# Fitting an antibody to helices and a loop on a monooxygenase family protein

This site mixes charged side chains, aromatic rings and exposed backbone across helices, a loop and nearby strands. A binder must cover the nonpolar parts while replacing the hydrogen bonds that polar groups otherwise make with water. The target is an antibiotic biosynthesis monooxygenase family protein from Cellvibrionaceae, possibly one domain of it, and the binder is an antibody Fv.

Target: MIHVLIERELADGMVSTYEQLLKGALRRSFVVSGFIAGEAYSDIDNPHKRILWCKWRSLEDWQRWFHSEERDSLLRQMRPMLIGNEKITVLEH

Starting design: VH: EVQLQQSGAELVRAGSSVKMSCKASGYTFTNNDINWVKQRPGQGLEWIGYIYPGNGYTKYNEKFKGKTTLTVDKSSSTAYMQLRSLTSEDSAVYFCARGLSPYGDNEGVYWGQGTTLTVSS VL: DIQMTQTTSSLSASLGDRVTISCRASQDIYNRVNWYQQKPDGTVSLLIYYANRLASGVPSRFSGSGSGTDYSLTISNLEQEDIATYFCQQDLVYPLTFGGGTKLEIK

The two are predicted to dock like this:
């Protein structure tokens, strides 16, 4: 079992749009093999900094998702909303 | 420090193949894509593709499909690019780089020093 | 594919000058443009990301601007070490694409 922490910085005016996109994506994640849970957070001091915590059954399941057509489609929609790149930290217990 | 160390210059005959390397250090090799970029004089920079060392997934620019094969060796933290059926059009400097990928590539942008390939007839 | 165009292929300027290098995208890229410096020895490094964000360790005399399809890199107070070729690059979609480069020389 692994945890994945995804940090994002949102462009001006994109918070509401991002939240709607992410909410839909998390709802659809129930059918993604190996996905267990996801929870979104915002930085108290910087509301444009967003953190997504995910739990995956295995590293292999996360790696398959990372470069999947489903994730590619999601990130294509998300990319105009982001400043720079995501920062991804993969953790095990 | 993050470093990408590329193999030395190559002089090869037209029609043959070449395999060049990019050794990564200073970070967890399996967490970031390795991109490859071609530079010919007067042509600027062309993105060839990337490989994800986590599971070997590759994405190629359509222009380079059939010409190139990207691989990795996780045990040595080394990425490889093989070019086949070489012609004079393949004479260029080839870079490996990380952080160019728009999909979750974190920890900054780093380029290797480049490998010069010269294809002789 | 998104085409990135740098219409100026070479540029000559004096030490201390302010220079601007332009880059145009074939479609809106939502500030997803990066600028790279390639020194004469061939080494490449990131200067600017997201159109106007300075990369770590880059001197403040470098700045980026633009929106939509039109972007620029500005170098103020030109120094000898700024002799290089400068490339813009979009990272919105694959294939990643680069401008043709602008070679800067100090006269």
């Amino acid at each position: 079992m692994i945890h994945v922490l995804i940090e994002r910085e949102l462009a001006d005016g994109m918070v509401s749009t991002y939240e709607q996109l992410l909410k839909g994506a998390l709802r659809r994640s129930f059918v993604v093999s190996g996905f267990i849970a996801g929870e979104a957070y915002s930085d108290i001091d910087n509301p444009h900094k967003r953190i997504l915590w995910c739990k995956w059954r295995s590293l292999e399941d996360w790696q398959r998702w990372f470069h999947s057509e489903e994730r590619d489609s999601l990130l294509r929609q998300m990319r105009p909303m982001l400043i720079g790149n995501e920062k991804i930290t993969v953790l095990e217990h | 420090e993050v470093q990408l160390q590329q193999s030395g210059a190559e002089l090869v005959r037209a029609g043959s193949s070449v395999k060049m390397s990019c050794k990564a250090s200073g970070y967890t090799f399996t967490n970031n894509d390795i991109n490859w970029v071609k530079q010919r004089p007067g042509q600027g920079l062309e993105w060839i593709g990337y490989i994800y060392p986590g599971n070997g997934y590759t994405k190629y620019n359509e222009k380079f499909k059939g010409k190139t094969t990207l691989t990795v060796d996780k045990s040595s933290s080394t990425a490889y690019m093989q070019l086949r059926s070489l012609t004079s059009e393949d004479s260029a400097v080839y870079f490996c780089a990380r952080g160019l990928s728009p999909y979750g590539d974190n920890e900054g942008v780093y380029w290797g020093q480049g490998t010069t390939l010269t294809v002789s007839s | 594919d998104i085409q990135m165009t740098q219409t100026t292929s070479s540029l000559s300027a004096s030490l201390g000058d302010r220079v601007t290098i332009s880059c145009r995208a074939s479609q809106d890229i939502y500030n997803r443009v990066n600028w790279y410096q390639q020194k004469p020895d061939g080494t490449v490094s990131l200067l600017i990301y997201y159109a106007n964000r300075l990369a770590s360790g880059v001197p403040s005399r470098f700045s980026g601007s633009g929106s939509g399809t039109d972007y620029s890199l500005t170098i103020s107070n030109l120094e000898q070490e700024d002799i290089a070729t400068y490339f813009c690059q979009q990272d919105l979609v694959y294939p990643l694409t680069f401008g043709g480069g602008t070679k800067l020389e100090i006269k």

All structures, and all verdicts on whether binding rises, falls or holds, are computed rather than measured. Numbering is sequential along each chain. Antibody residues are labelled heavy or light, and the current lead is initially the starting design.

## Trial 1

Heavy asparagine 106 to aspartate and glutamate 107 to tyrosine accompany light arginine 32 to tyrosine. Heavy Asn106 touches target Lys87, while heavy Glu107 has no lasting contact. Light Arg32 lies against target Arg79 and hydrogen-bonds to Asn85 and the Leu82 and Gly84 backbone.

The set is predicted to impair binding and is dropped. The pose shifts, and light Tyr32 bonds to the target's Arg79 and Gly84 backbone. Neither new heavy residue holds a contact, so losing target Lys87 may contribute.

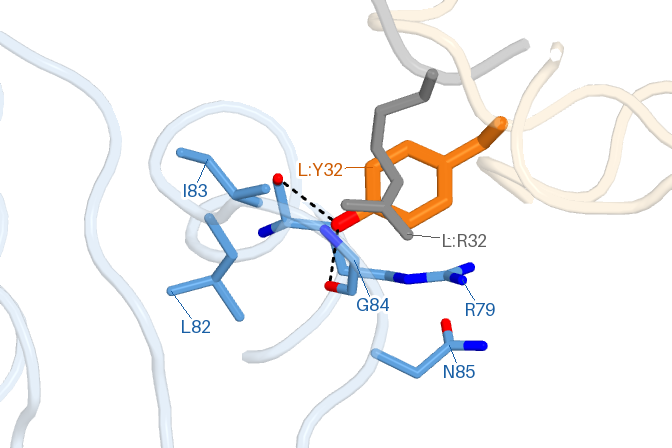
Light arginine 32 (gray) to tyrosine (orange), with target Arg79 and Leu82 to Asn85 (blue). Only one of the repeated predictions is pictured each time, with dashes for its possible hydrogen bonds; the text goes by what most predictions agree on, which may be fewer bonds.

## Trial 2

The mutations are heavy tyrosine 52 to serine, heavy aspartate 105 to arginine and light aspartate 91 to glutamine. Heavy Tyr52, in CDR-H2, covers target Gln63, Phe66 and His67; both aspartates only graze the target.

This is a far poorer predicted binder, with no reliable placement. Serine is probably too small to cover that helix, though the charge changes may also matter.

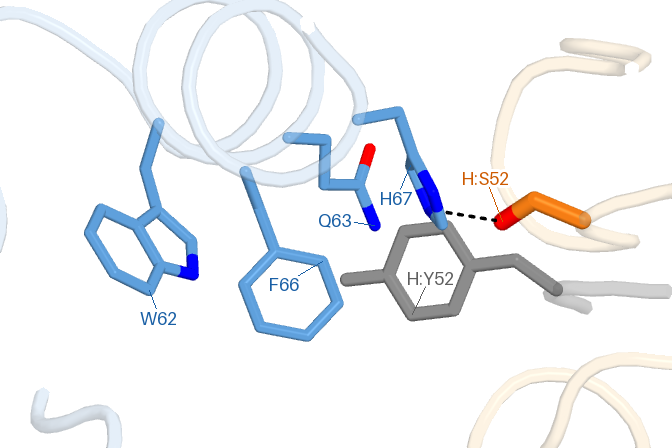
Heavy tyrosine 52 to serine, near target Gln63, Phe66 and His67.

## Trial 3

The heavy chain takes glycine 54 to serine, asparagine 55 to glutamine, tyrosine 103 to tryptophan and aspartate 105 to lysine. Heavy Asn55 bonds to the target's Gln63 backbone, and heavy Tyr103 bonds to target Asp72 and touches Leu75. The others make marginal contact.

The variant comes out far behind in the prediction, its pose uncertain. Tryptophan's bulk or lysine's charge could be responsible.

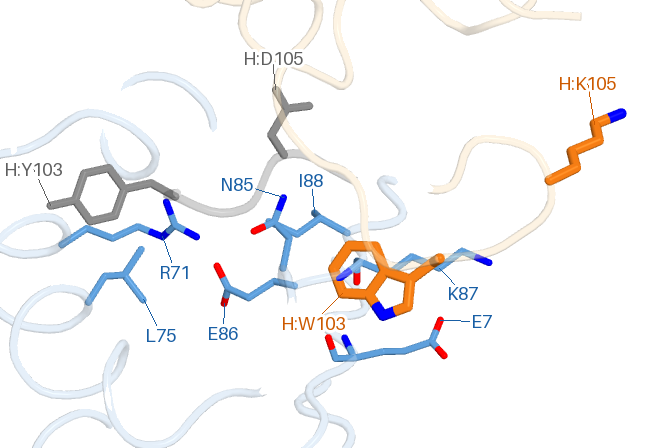
Heavy tyrosine 103 to tryptophan and aspartate 105 to lysine, overlaid on the earlier pose near target Leu75, Asn85 and Glu86.

## Trial 4

Heavy tyrosine 52 to tryptophan joins heavy glycine 104 to arginine and light tyrosine 50 to histidine. The old residues respectively cover the target's Gln63 to His67 stretch, brush Glu86 and rest on Ile83.

Predicted binding is severely impaired, and no dependable complex emerges. The larger heavy-chain residues may crowd the interface.

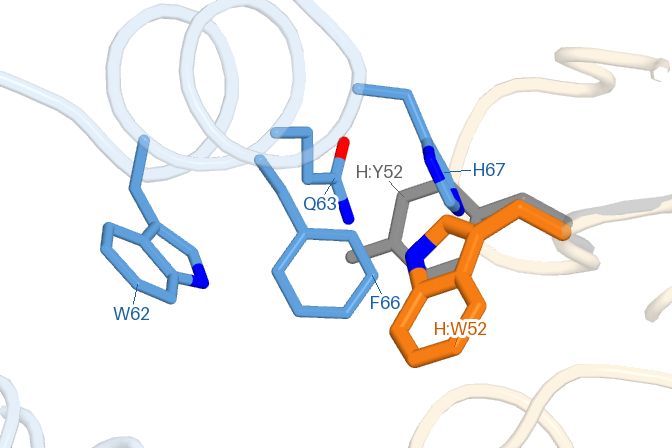
Heavy tyrosine 52 to tryptophan, overlaid on the earlier pose near target Gln63, Phe66 and His67.

## Trial 5

Light arginine 32 to tyrosine returns, with light valine 93 to glycine and heavy aspartate 105 to serine. Light Arg32 bonds to the target loop beside Arg79, light Val93 grazes target Arg79, and heavy Asp105 skims target Asn85 and Glu86.

The combination is predicted to improve binding and becomes the current lead. Light Tyr32 lies against target Arg79 and bonds to the Arg79 and Gly84 backbone, while heavy Lys59 gains a salt bridge to target Glu69. Removing like charges near target Arg79 and Glu86 may help. Trial 1 has the same tyrosine, so its companions evidently matter.

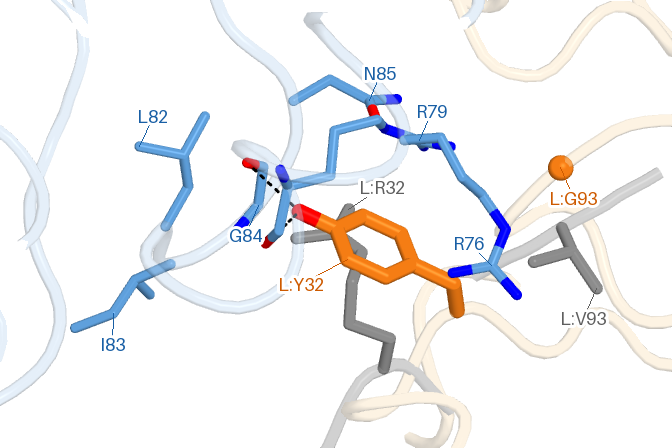
Light arginine 32 to tyrosine and valine 93 to glycine, near target Arg76, Arg79 and Gly84.

## Trial 6

Heavy asparagine 55 to glycine and asparagine 106 to aspartate alter marginal contacts. Light tyrosine 32 to phenylalanine alters a backbone-bonding residue, and light leucine 92 to phenylalanine one that touches target Arg76 and Pro80.

Predicted binding is about unchanged, so the current lead stays. Light Phe32 still covers target Arg79, suggesting that the ring matters more than its hydroxyl. Light Phe92 meets target Arg79 and Pro80.

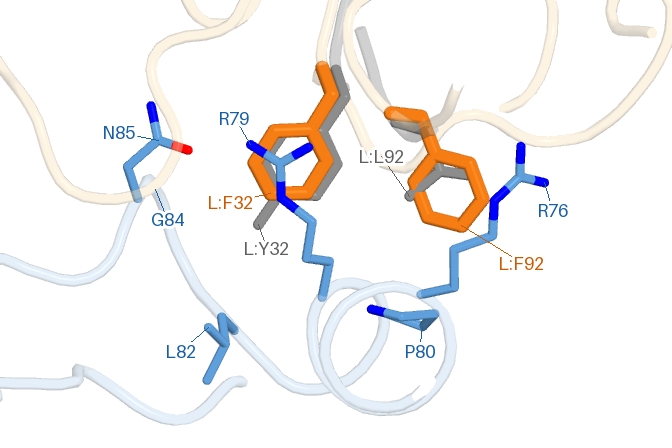
Light tyrosine 32 and leucine 92, each to phenylalanine, near target Arg76, Arg79 and Pro80.

## Trial 7

This trial combines heavy tyrosine 52 to arginine and tyrosine 103 to serine with light tyrosine 32 to threonine and aspartate 91 to glycine. Together the rings cover target Gln63, His67, Asp72, Leu75 and Arg79; light Asp91 makes a backbone hydrogen bond with target Arg79.

The design falls far behind in the prediction and finds no trustworthy pose, plausibly because so much aromatic surface disappears.

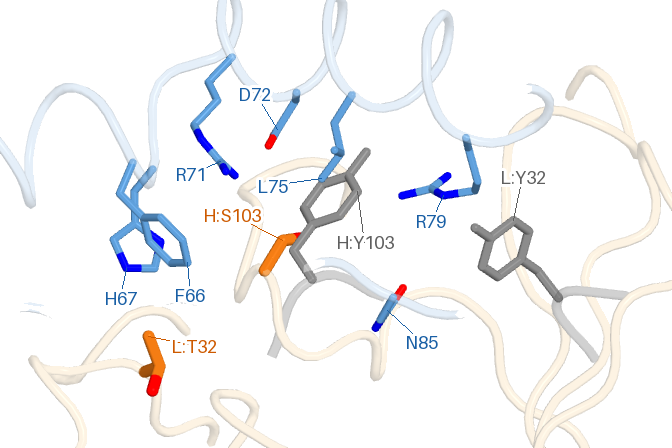
Heavy tyrosine 103 to serine and light tyrosine 32 to threonine, near target Asp72, Leu75 and Arg79.

## Trial 8

Heavy tyrosine 52 to phenylalanine comes with heavy glycine 108 to leucine and light asparagine 52 to serine. Only the tyrosine holds contacts, bonding to target Gln63 and lying against Gln63 and His67.

A better predicted binder results, and all three mutations carry forward. Heavy Phe52 keeps the packing. Heavy Tyr103 leaves target Asp72, reaches Trp62 and now bonds to Gln63, a rearrangement that may explain the gain.

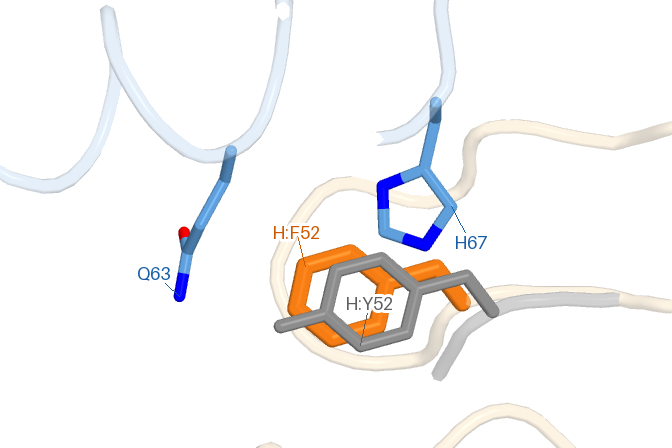
Heavy tyrosine 52 to phenylalanine, beside target Gln63 and His67.

## Trial 9

Heavy tyrosine 50 to leucine and phenylalanine 52 to isoleucine replace rings on target His67. Heavy serine 105 to arginine alters a contact with target Asn85, and light tyrosine 50 to asparagine one with target Ile83 and Gly84.

These changes are predicted to impair binding greatly. The pose moves: heavy Ile52 slides toward target Glu60 and Arg64, light Asn50 turns to target Asn85, and heavy Lys59 loses its current salt bridge to target Asp72. Flat rings may seat the helix better than branched side chains.

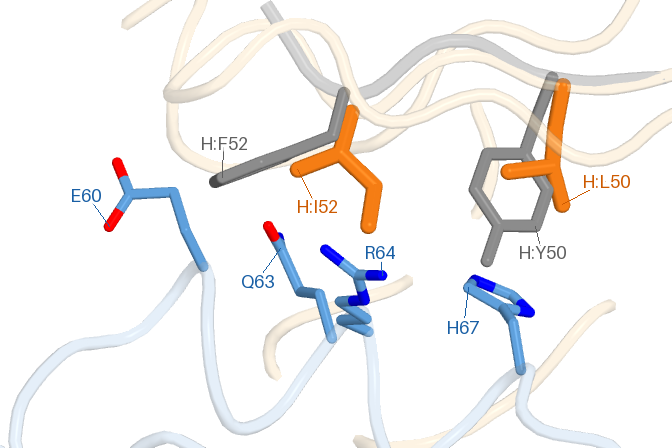
Heavy phenylalanine 52 to isoleucine and tyrosine 50 to leucine, with the old binder overlaid on the new pose near target Glu60, Gln63, Arg64 and His67.

## Trial 10

Heavy tyrosine 57 to aspartate joins light tyrosine 50 to isoleucine and leucine 92 to alanine. The old residues respectively touch target His67, Ile83 and Gly84, and Arg76 and Pro80.

The outcome is a much poorer predicted binder with no credible pose. Both tyrosines bond to target backbone, so the cost probably includes hydrogen bonds as well as packing.

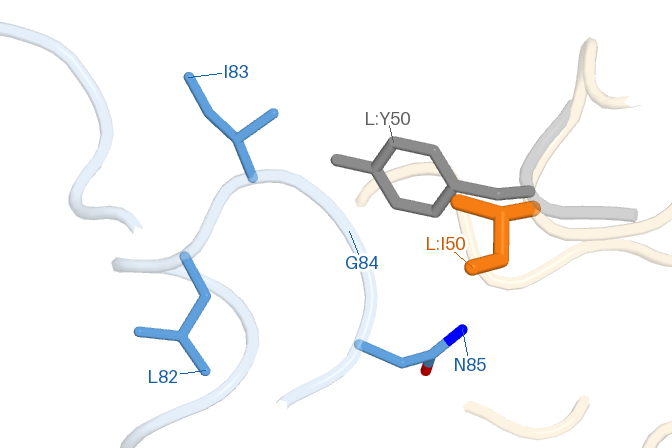
Light tyrosine 50 to isoleucine, overlaid on the earlier pose near target Ile83 and Gly84.

## Trial 11

Heavy phenylalanine 52 to asparagine and tyrosine 103 to valine accompany light tyrosine 32 to glutamate and leucine 92 to tyrosine. Heavy Tyr103 now nestles among target Trp62, Gln63, Phe66, Ile88 and Val90. The others cover target His67, Arg79 and Pro80.

The prediction puts this variant far behind, without a reliable pose. Valine likely cannot fill the largely hydrophobic patch, although other rings are lost too.

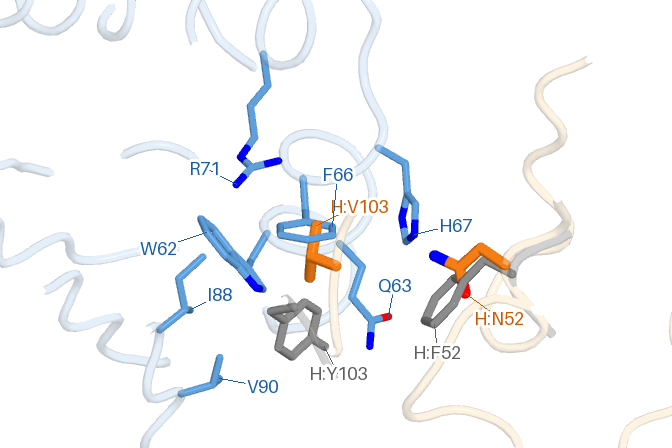
Heavy tyrosine 103 to valine and phenylalanine 52 to asparagine, overlaid on the earlier pose near target Trp62, Phe66, His67, Ile88 and Val90.

## Trial 12

Heavy asparagine 55 to aspartate and serine 105 to aspartate join light tyrosine 32 to arginine and leucine 92 to phenylalanine. Heavy Asn55 has no lasting contact, heavy Ser105 touches target Asn85, and the light pair covers target Arg76, Arg79, Pro80 and Gly84.

Predicted binding is sharply impaired. Light Arg32 puts positive charge beside target Arg79, and that repulsion may contribute. The pose shifts, and heavy Tyr103 loses target Trp62 and Phe66.

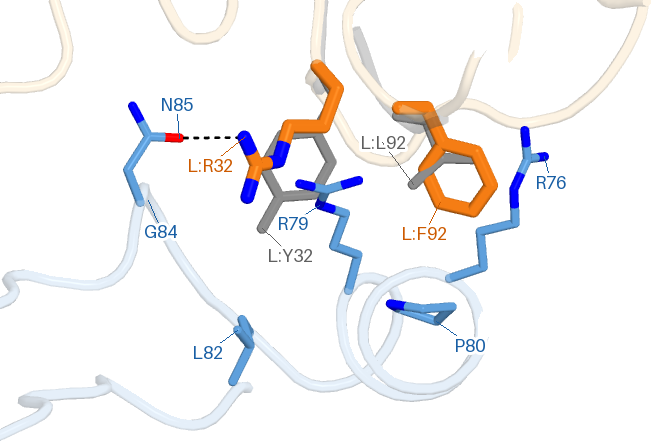
Light tyrosine 32 to arginine and leucine 92 to phenylalanine, near target Arg79, Pro80 and Asn85.

## Trial 13

The heavy chain takes aspartate 33 to tyrosine, tyrosine 103 to valine and asparagine 106 to glutamate. The old residues respectively bond to target His67, occupy the hydrophobic patch and graze target Arg79.

This design is a far poorer predicted binder and cannot be placed reliably. Losing the histidine bond, the large ring or both is the likely cause.

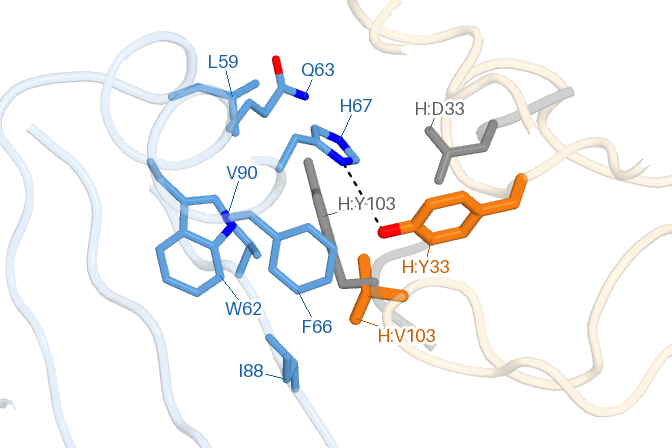
Heavy tyrosine 103 to valine and aspartate 33 to tyrosine, near target Trp62, Phe66 and His67.

## Trial 14

Heavy leucine 100 to alanine, glutamate 107 to tyrosine and leucine 108 to phenylalanine come with light asparagine 31 to lysine. Only heavy Glu107 reaches the target, brushing Asn85.

The prediction comes out about level, and the current lead stays. Contacts hardly change, suggesting that these peripheral positions are tolerant.

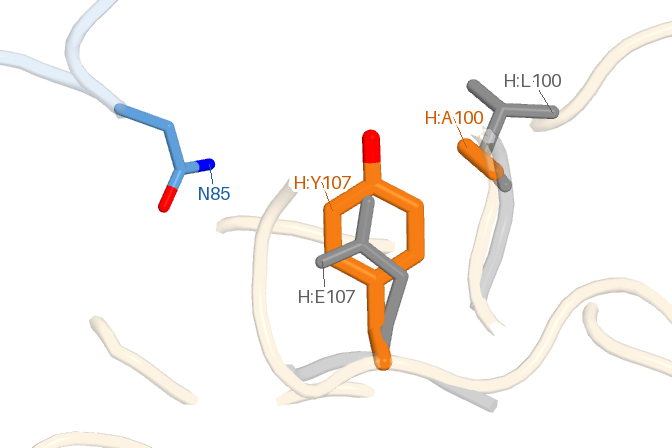
Heavy glutamate 107 to tyrosine and leucine 100 to alanine, with target Asn85.

## Trial 15

Heavy isoleucine 34 to methionine, glycine 99 to lysine and asparagine 106 to aspartate join light leucine 96 to tryptophan. Heavy Asn106 grazes target Arg79; the rest hold no contact.

The variant comes out ahead in the prediction and becomes the current lead. Heavy Asp106 forms a salt bridge with target Arg79, heavy Lys99 brushes target Phe66, and light Tyr32 loses its bond to the target's Arg79 backbone. The bridge is a plausible contributor, though not isolated. Heavy Asp106 makes none in trials 1 and 6, so its value probably depends on its surroundings.

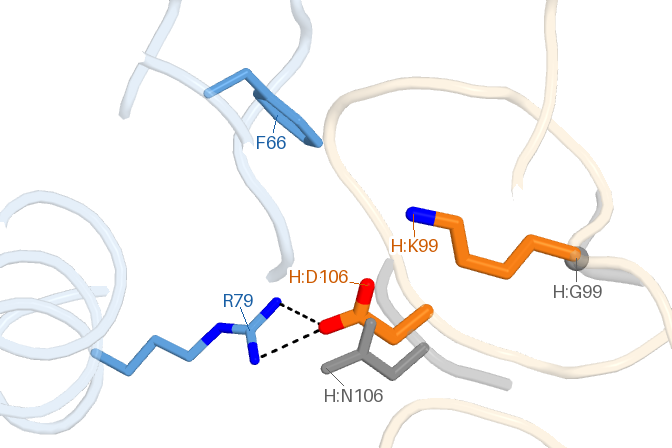
Heavy asparagine 106 to aspartate and glycine 99 to lysine, near target Arg79 and Phe66.

## What the predictions favor

The best design carries the mutations of trials 5, 8 and 15. It is a far better predicted binder than the start, with a confidently modelled interface.

Final design: VH: EVQLQQSGAELVRAGSSVKMSCKASGYTFTNNDMNWVKQRPGQGLEWIGYIFPGNGYTKYNEKFKGKTTLTVDKSSSTAYMQLRSLTSEDSAVYFCARKLSPYGSDELVYWGQGTTLTVSS VL: DIQMTQTTSSLSASLGDRVTISCRASQDIYNYVNWYQQKPDGTVSLLIYYASRLASGVPSRFSGSGSGTDYSLTISNLEQEDIATYFCQQDLGYPWTFGGGTKLEIK

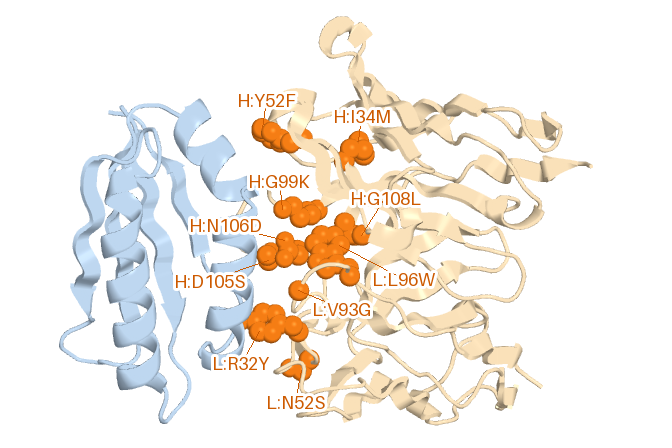
The final complex, target pale blue and binder pale orange, with mutated side chains as orange spheres.

Because mutations arrive in groups, individual preferences are inferences. The predictions favor tyrosine at heavy 103, among target Trp62, Phe66, Ile88 and Val90. Around target His67, they favor aspartate at heavy 33 and six-membered rings at heavy 50 and 52. Target Arg79 suits a neutral ring at light 32 and, in the final setting, aspartate at heavy 106. Light Tyr50 covers target Ile83 and Gly84, light Leu92 meets target Arg76 and Arg79, and heavy Lys59 pairs with target Asp72.

The predictions argue against replacing the central rings with small, branched or charged residues, and against tryptophan at heavy 52 or 103. They also favor a small, neutral residue at heavy 105 and keeping positive charge at light 32 away from target Arg79.